# Designing an antibody Fv against nitrogen regulatory protein P-II

The target is bacterial nitrogen regulatory protein P-II: MSNPNLITCIVQRGDADKVVAAAIKAGAEGATIYYGRGTGIRQQLGLAGRFIRPEKEIILIVTRIEETDAVFNAVVKAAKLEEKGRGFAFLHKLDRAVGFL

The starting Fv, numbered sequentially along its heavy (H:) and light (L:) chains: VH: EVQLVESGGGLVQPGGSLRLSCAASGFTDDDYIINWVRQAPGKGLEWVGEIIIWDGKGTTHYAESVKGRFTISRDDSKNSLYLQMNSLKTEDTAVYYCARRVPYPLRSKVKPSEVGPWGQGTTVTVSS VL: DIVMTQTPLSLSVTPGQPASISCKSSQSLKVKKGVYALNWVLQKPGQSPQRLIYEGSKRLSGVPDRFSGSGSGTDFTLKISRVEAEDVGVYYCMQDLYDTTFGQGTKLEIK

Modelled complex:
């Protein structure tokens, strides 16, 4: 039995449900969304044609190791994270997890 | 038995609007995806968009060719889905199908017969 | 967008002979080991499309066992071990991992 992974994805307010739906389509069993405020260089750089706002939604998704790549890629695509200023995501291995399924 | 029936097709002028319906029966899954797919005369299949239903929520996603003009919605009281088509163009002429799938499952209880029913199609003709 | 490329685009087969259709995707369709977001869809003349194979290799209920799907990653194959007259139609590969895209279709004819 392999340890699960944690995907953390940070997007603009209002974008999380679309990202979670894409993750579930790719095999995730659920997600937790909470709210935060971002500050820093992203707002200062101001992207052409877009305003970067401080209100964020933080998405936590626990996955089994075998589904992690598909779910992570679904998150990246749905959140458009390769476009500057849209947000970011990262992955952690978890030593132990309970109740995520 | 799960069945999907499309309706609402017809003849419309460019710039006009039309609403298609996708009525489902035998519908038992909590989480599912409805796709709208179209086929222009003599052409292959083209994806139009989807609605993903999970945890009582509906999230939509569209092909670039229809984004901003088409809207997928759900009628909770009638278990029907709609494709609202605005600002129609001649290249939107096609047979429109709705098709169902479930999310990629960790859920082993999904029956194979419930993975991919398609409707019979409804014809939309956009011409002057 | 994930581009799906089918070959051949047309196939004429004597009844009882095997048939094989190839589908290549521009990106990996792997969900997990042994499971791919690749489907095979048949549209018989005058009918709506029907799914034959899902998850790369699983047959839907009622699909004869002469149909088999195989492949991994970006390369997928639909095989029909012995073609019958009722198998006539256009076969599409379809990916549904992120958005949904179709191959161009392969028309299968008998003779």
């Amino acid at each position: 039995m392999s340890n699960p992974n944690l995907i953390t994805c940070i997007v603009q307010r209002g974008d999380a449900d679309k990202v979670v739906a894409a993750a579930i389509k790719a095999g995730a069993e659920g997600a937790t969304i909470y709210y935060g405020r971002g500050t820093g260089i992203r707002q200062q750089l101001g992207l052409a044609g877009r305003f970067i706002r401080p209100e964020k939604e933080i998405i936590l998704i626990v996955t089994r190791i075998e589904e992690t790549d598909a779910v992570f890629n679904a998150v990246v695509k749905a959140a458009k994270l390769e476009e500057k200023g849209r947000g970011f995501a990262f992955l952690h291995k978890l030593d132990r997890a309970v109740g995520f399924l | 038995e799960v069945q999907l029936v499309e309706s609402g097709g017809g003849l419309v002028q460019p710039g006009g609007s039309l609403r298609l319906s996708c009525a489902a029966s035998g519908f038992t899954d909590d989480d599912y995806i409805i796709n709208w797919v179209r086929q222009a005369p003599g052409k292959g299949l083209e994806w139009v968009g989807e609605i993903i239903i999970w945890d009582g929520k509906g999230t939509t996603h569209y092909a670039e060719s229809v984004k901003g003009r088409f809207t997928i919605s759900r009628d909770d009281s009638k278990n029907s889905l709609y494709l609202q088509m605005n600002s129609l163009k001649t290249e939107d002429t096609a047979v429109y199908y709705c098709a169902r799938r479930v999310p990629y499952p960790l859920r082993s209880k999904v029956k194979p017969s419930e993975v991919g029913p398609w409707g019979q199609g409804t014809t939309v003709t956009v011409s002057s | 967008d994930i581009v799906m490329t089918q070959t051949p685009l047309s196939l004429s087969v004597t009844p009882g002979q095997p048939a094989s259709i190839s589908c290549k995707s521009s990106q990996s369709l792997k969900v997990k080991k042994g499971v791919y977001a690749l489907n095979w869809v048949l549209q018989k003349p005058g009918q709506s499309p029907q799914r034959l194979i899902y998850e790369g290799s699983k047959r839907l209920s009622g699909v004869p066992d002469r149909f088999s799907g195989s492949g991994s990653g970006t390369d997928f194959t639909l095989k029909i071990s012995r073609v019958e007259a009722e198998d006539v139609g256009v076969y599409y590969c379809m990916q549904d991992l992120y958005d949904t895209t179709f191959g161009q279709g392969t028309k299968l004819e008998i003779k």

All structures and outcomes here come from computation, and none reflects a measured affinity.

## Round 1: H:W54Y + H:P105S

Problem: What happens with tyrosine replacing tryptophan in CDR-H2 and serine replacing proline in CDR-H3?

Solution: The pair outperforms the start by far in silico and becomes the incumbent. H:Tyr54 keeps tryptophan's packing against target Val20 and Ile24 but loses Ala21. Whereas H:Pro105 has no stable contact, H:Ser105 rests against target Ile24 and hydrogen-bonds to Glu29 and the Ala28 backbone. H:Leu106 adds a backbone hydrogen bond to target Glu29, and L:Leu97 reaches target Ala70. The new polar contacts plausibly explain the gain, though neither substitution is tested alone.

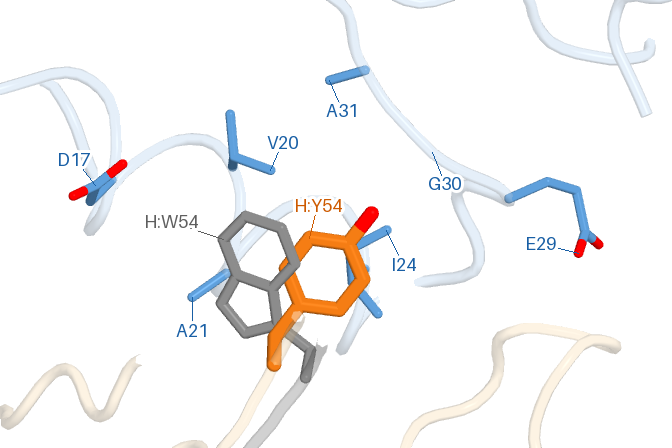
H:W54Y near target Val20, Ala21 and Ile24, with the old side chain gray, the new one orange and target residues blue. Throughout, dashed lines are the polar contacts of just the one model drawn; a bond that most other predictions lack is treated as absent in the text.

## Round 2: H:S105R

Problem: How does a long, positive arginine fare at the same CDR-H3 position?

Solution: It underperforms the incumbent heavily in silico. H:Arg105 lies against target Ile24 and Glu29, but serine's hydrogen bonds vanish, as does the one from H:Leu106. A small hydroxyl apparently suits this target loop better than a bulky complementary charge.

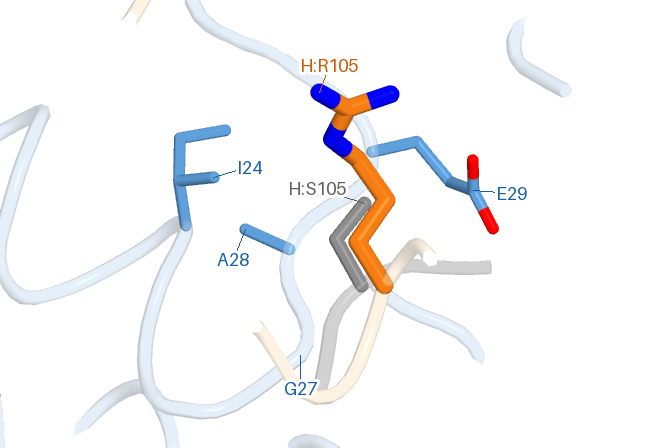
H:S105R beside target Ile24, Ala28 and Glu29.

## Round 3: H:K57H

Problem: What follows when a CDR-H2 lysine becomes histidine?

Solution: In silico, the variant underperforms by a wide margin. H:Lys57 forms a salt bridge with target Asp17, which the shorter, mostly neutral histidine probably cannot maintain. The variant cannot be placed reliably, so its own contacts are unknown.

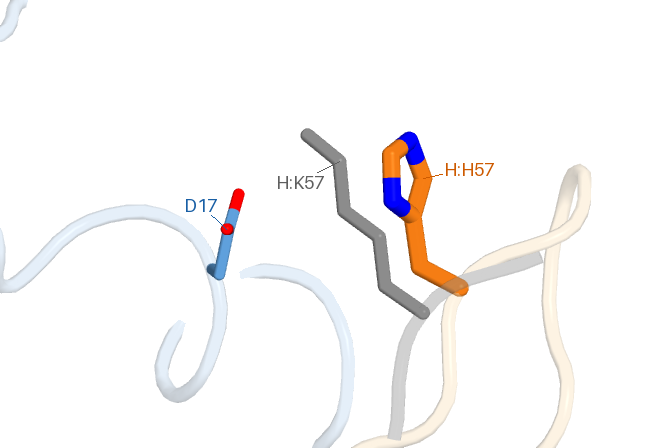
H:K57H with target Asp17.

## Round 4: L:D96M

Problem: What does trading aspartate for hydrophobic methionine do in CDR-L3?

Solution: The substitution underperforms in silico. L:Asp96 only grazes target Lys25, and methionine finds no lasting partner. Neighbouring L:Leu97 loses target Ala26 and Ala70, although L:Asp1 gains a salt bridge to target Lys77. Aspartate may therefore matter by positioning its loop.

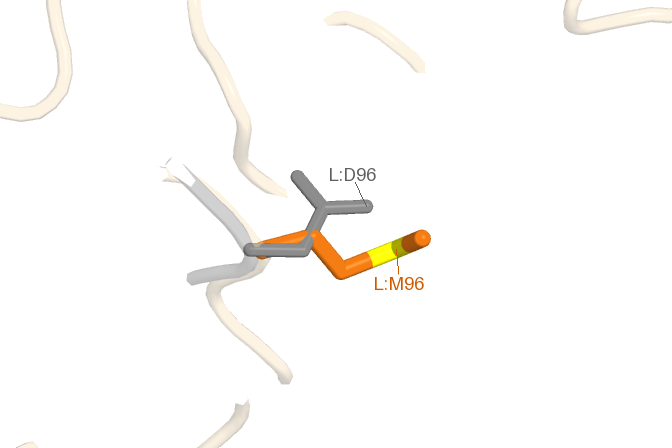
L:D96M, with no target residue near enough to draw.

## Round 5: H:I52V + L:D96Y

Problem: How does a shorter CDR-H2 side chain combine with an aromatic ring in CDR-L3?

Solution: Together they underperform severely in silico. In the incumbent, H:Ile52 sits against target Ala21 and L:Asp96 brushes target Lys25. The variant has no dependable modelled position, so lost packing and a disturbed loop both remain possible causes.

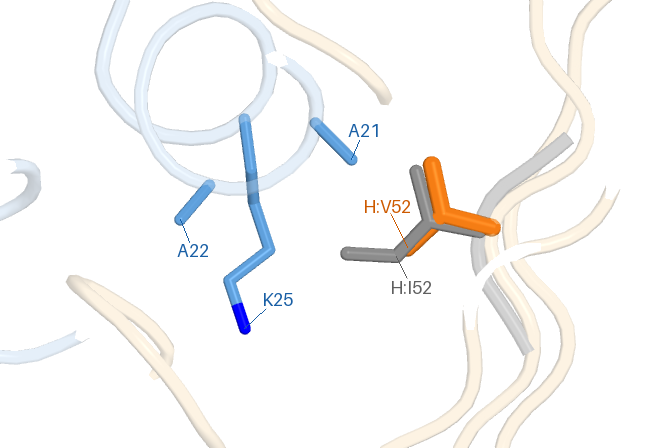
H:I52V overlaid on the incumbent's pose, near target Ala21, Ala22 and Lys25.

## Round 6: H:E50Q + H:T59L

Problem: What if CDR-H2 exchanges an acid for an amide, and threonine for leucine?

Solution: This variant greatly underperforms in silico. H:Glu50 makes a salt bridge to target Lys25, while H:Thr59 lies along target Asp17, Lys18 and Ala21. Neutral glutamine cannot preserve that charge pair, a likely cost, but the new arrangement is uncertain and leucine may contribute too.

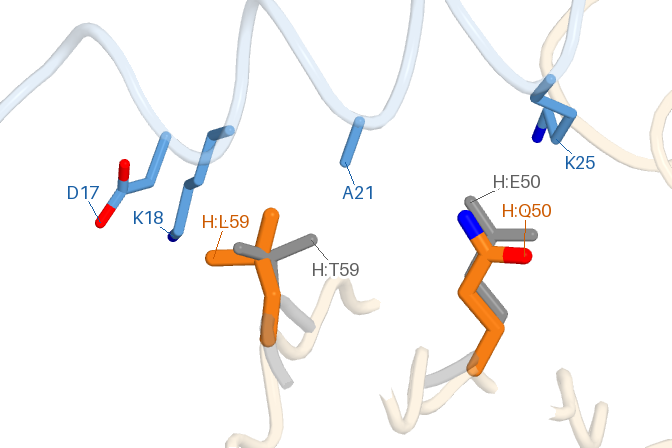
H:E50Q + H:T59L overlaid on the incumbent's pose, with target Asp17, Lys18, Ala21 and Lys25.

## Round 7: H:P103L + L:L97K

Problem: What comes of putting leucine in CDR-H3 and lysine in CDR-L3?

Solution: The combination underperforms sharply in silico. H:Leu103 retains proline's contact with target Ile24 but not Lys25, and H:Tyr104 loses its backbone hydrogen bond to that lysine. Where L:Leu97 nestles against target Ala26 and Ala70, L:Lys97 merely skims Lys25 and Ala70. A charge probably suits those alanines poorly, though either substitution could be responsible.

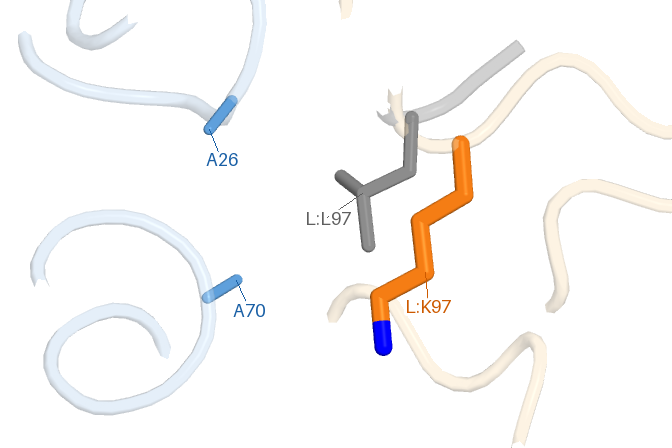
L:L97K beside target Ala26 and Ala70.

## Round 8: H:E50Y + L:Y98Q

Problem: How does the design respond when CDR-H2 gains a tyrosine and CDR-L3 gives one up?

Solution: It underperforms by a large margin in silico. The substitutions remove both the acid paired with target Lys25 and the ring lying across target Asn73, Ala74 and Lys77. No trustworthy complex emerges to show which matters more.

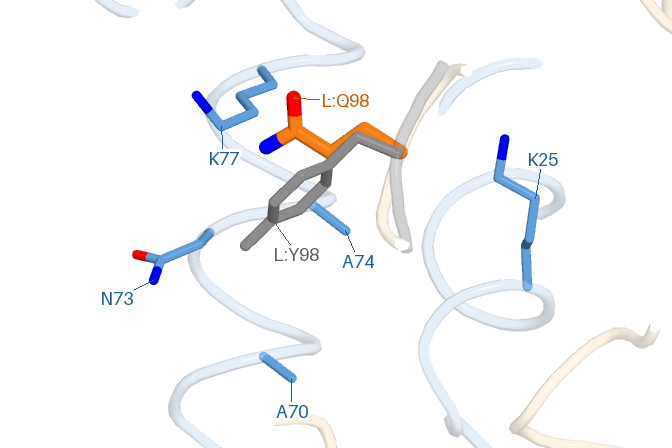
L:Y98Q overlaid on the incumbent's pose, near target Lys25, Asn73, Ala74 and Lys77.

## Round 9: H:Y54M + L:L97R

Problem: What is the effect of methionine in CDR-H2 alongside arginine in CDR-L3?

Solution: In silico, the pair strongly underperforms. H:Tyr54 covers target Val20 and Ile24, and L:Leu97 covers target Ala26 and Ala70, but their replacements cannot be located with confidence. As in round 7, a positive charge replacing L:Leu97 is a suspect that is not tested alone.

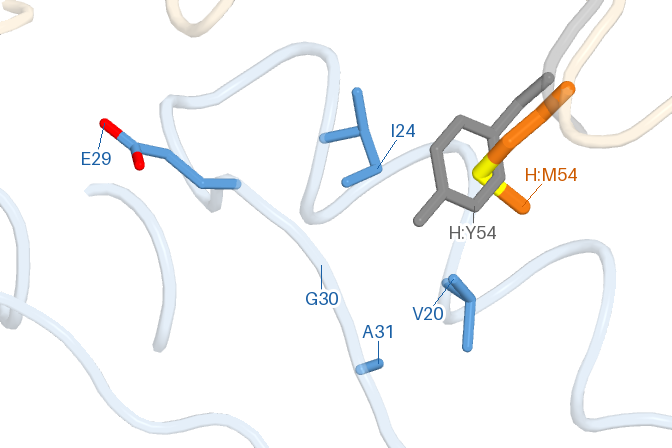
H:Y54M near target Val20, Ile24 and Glu29.

## Round 10: H:T59E

Problem: What does adding a negative charge to CDR-H2 do?

Solution: Glutamate underperforms threonine in silico. H:Glu59 keeps the packing against target Asp17, Lys18 and Ala21, but brings its charge close to Asp17, suggesting repulsion. Elsewhere, H:Tyr54 gains contacts while H:Ser105 loses its hydrogen bond to target Glu29.

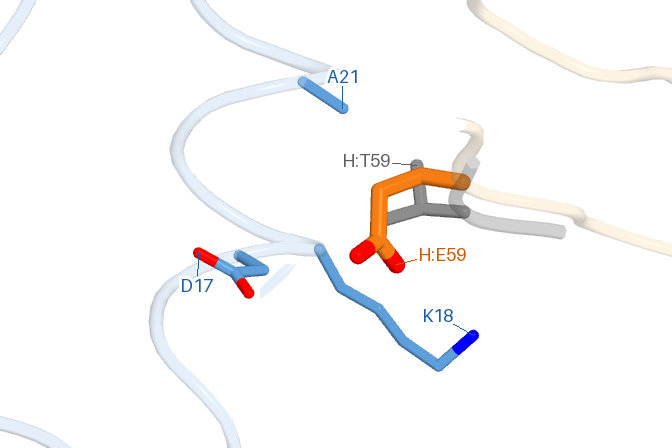
H:T59E beside target Asp17, Lys18 and Ala21.

## Round 11: L:Y98L

Problem: How does leucine compare with the CDR-L3 tyrosine?

Solution: Leucine underperforms drastically in silico. L:Tyr98 makes a backbone hydrogen bond to target Lys25 and spans the helix bearing Asn73, Ala74 and Lys77. The variant's placement is unresolved, but hydrophobicity alone seems insufficient here.

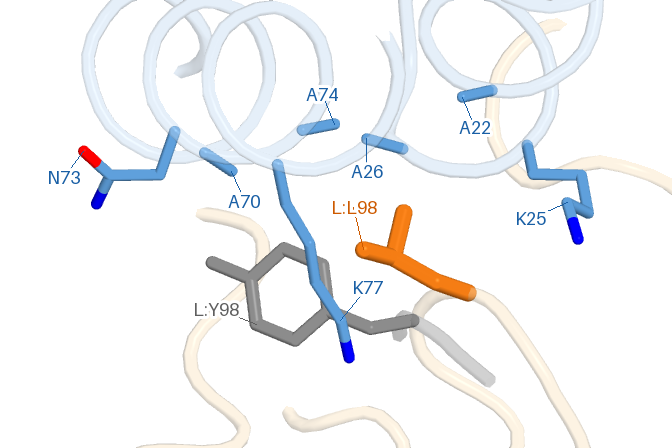
L:Y98L with target Lys25, Asn73, Ala74 and Lys77.

## Round 12: L:Y98T

Problem: And what about small, polar threonine at that position?

Solution: In silico, it underperforms the incumbent, though less steeply than leucine. L:Thr98 keeps the backbone hydrogen bond to target Lys25 and hydrogen-bonds to Lys77, but gives up Asn73 and Ala74. Target Lys77 also switches partners from L:Gln27 to L:Asp1. The hydroxyl may partly compensate for the missing ring.

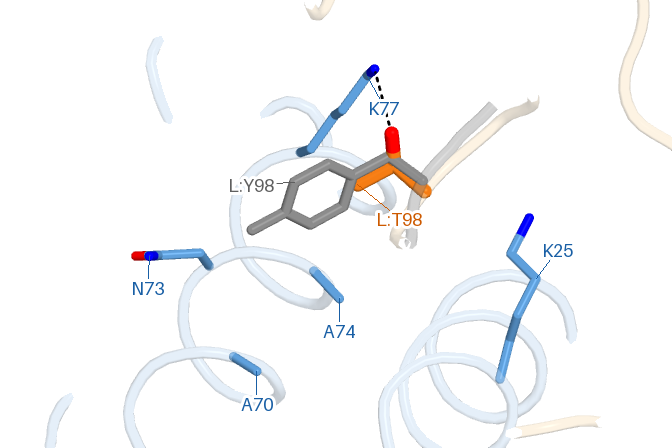
L:Y98T near target Lys25, Asn73, Ala74 and Lys77.

## Round 13: H:S105W

Problem: What results from replacing this CDR-H3 serine with tryptophan?

Solution: The variant underperforms heavily in silico. It has no reliable modelled arrangement, but the large ring is unlikely to reproduce serine's hydrogen bonds to target Ala28 and Glu29. Together with arginine's result, this suggests little room for bulk.

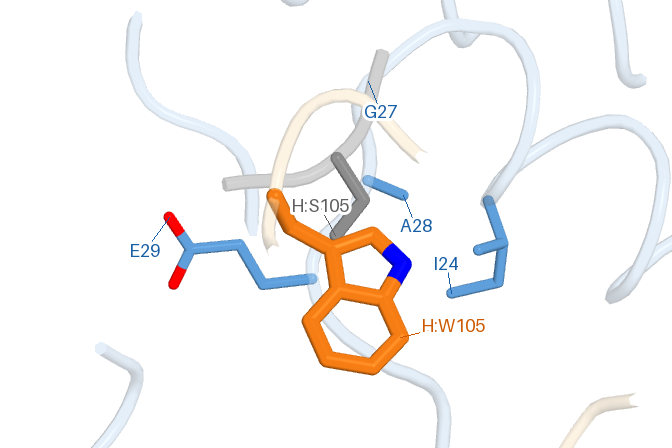
H:S105W beside target Ile24, Ala28 and Glu29.

## Round 14: H:P103F

Problem: How does phenylalanine fare in place of a CDR-H3 proline?

Solution: It roughly ties in silico, and the incumbent stays. H:Phe103 touches target Ile24 and Lys25 just as proline does. Keeping both contacts, which the round 7 variant does not, may matter more than proline's rigidity.

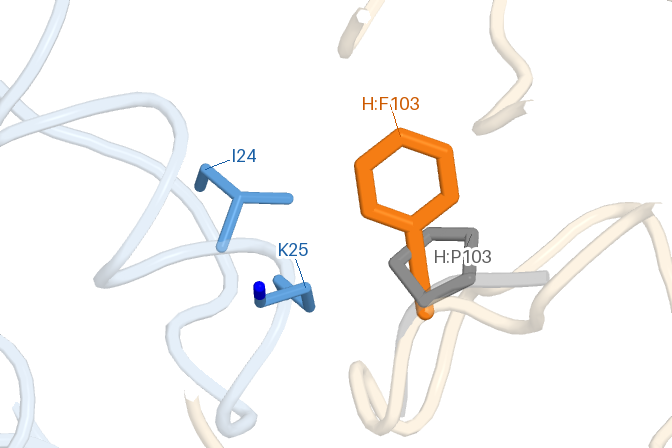
H:P103F with target Ile24 and Lys25.

## Round 15: L:K32R

Problem: What changes when one positive side chain replaces another in CDR-L1?

Solution: Arginine outperforms the incumbent in silico and is kept. L:Lys32 touches target Glu66 and Glu67, forming a salt bridge with the latter, whereas L:Arg32 simply rests against Glu67. Elsewhere, H:Glu50 gains packing against target Lys25, and H:Leu106 loses packing against target Glu29. These contacts do not readily explain the gain.

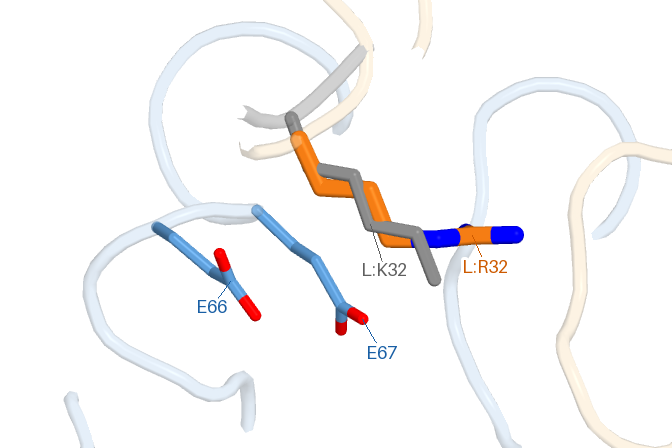
L:K32R beside target Glu66 and Glu67.

## The final design: H:W54Y + H:P105S + L:K32R

The best design of the series far outperforms the start in silico, with a moderately confident predicted interface: VH: EVQLVESGGGLVQPGGSLRLSCAASGFTDDDYIINWVRQAPGKGLEWVGEIIIYDGKGTTHYAESVKGRFTISRDDSKNSLYLQMNSLKTEDTAVYYCARRVPYSLRSKVKPSEVGPWGQGTTVTVSS VL: DIVMTQTPLSLSVTPGQPASISCKSSQSLKVRKGVYALNWVLQKPGQSPQRLIYEGSKRLSGVPDRFSGSGSGTDFTLKISRVEAEDVGVYYCMQDLYDTTFGQGTKLEIK

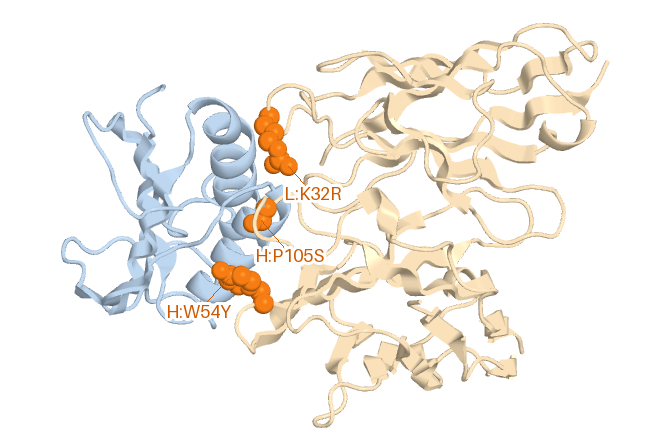
The whole final complex, with the target pale blue, the binder pale orange and side chains that differ from the start as orange spheres.

## What this target wants from a binder

Along the target helix from Asp17 to Ala26, the predictions favor complementary charges amid nonpolar packing. H:Lys57 pairs with target Asp17 and H:Glu50 with target Lys25, while H:Ile52 and H:Tyr54 cover the hydrophobic residues between them. H:Pro103, or phenylalanine in its place, meets target Ile24 and Lys25.

At the adjoining target loop, they favor small, hydrogen-bonding H:Ser105. Against the target helix from Glu66 to Lys77, they favor aromatic L:Tyr98, L:Arg32 over lysine and, less certainly, nonpolar L:Leu97.

The predictions argue against bulk in place of H:Ser105, an acid in place of H:Thr59, histidine for H:Lys57, methionine for L:Asp96, and removing the L:Tyr98 ring. Neutralizing H:Glu50 or giving L:Leu97's position a positive charge also looks unfavorable, though that evidence comes only from paired substitutions.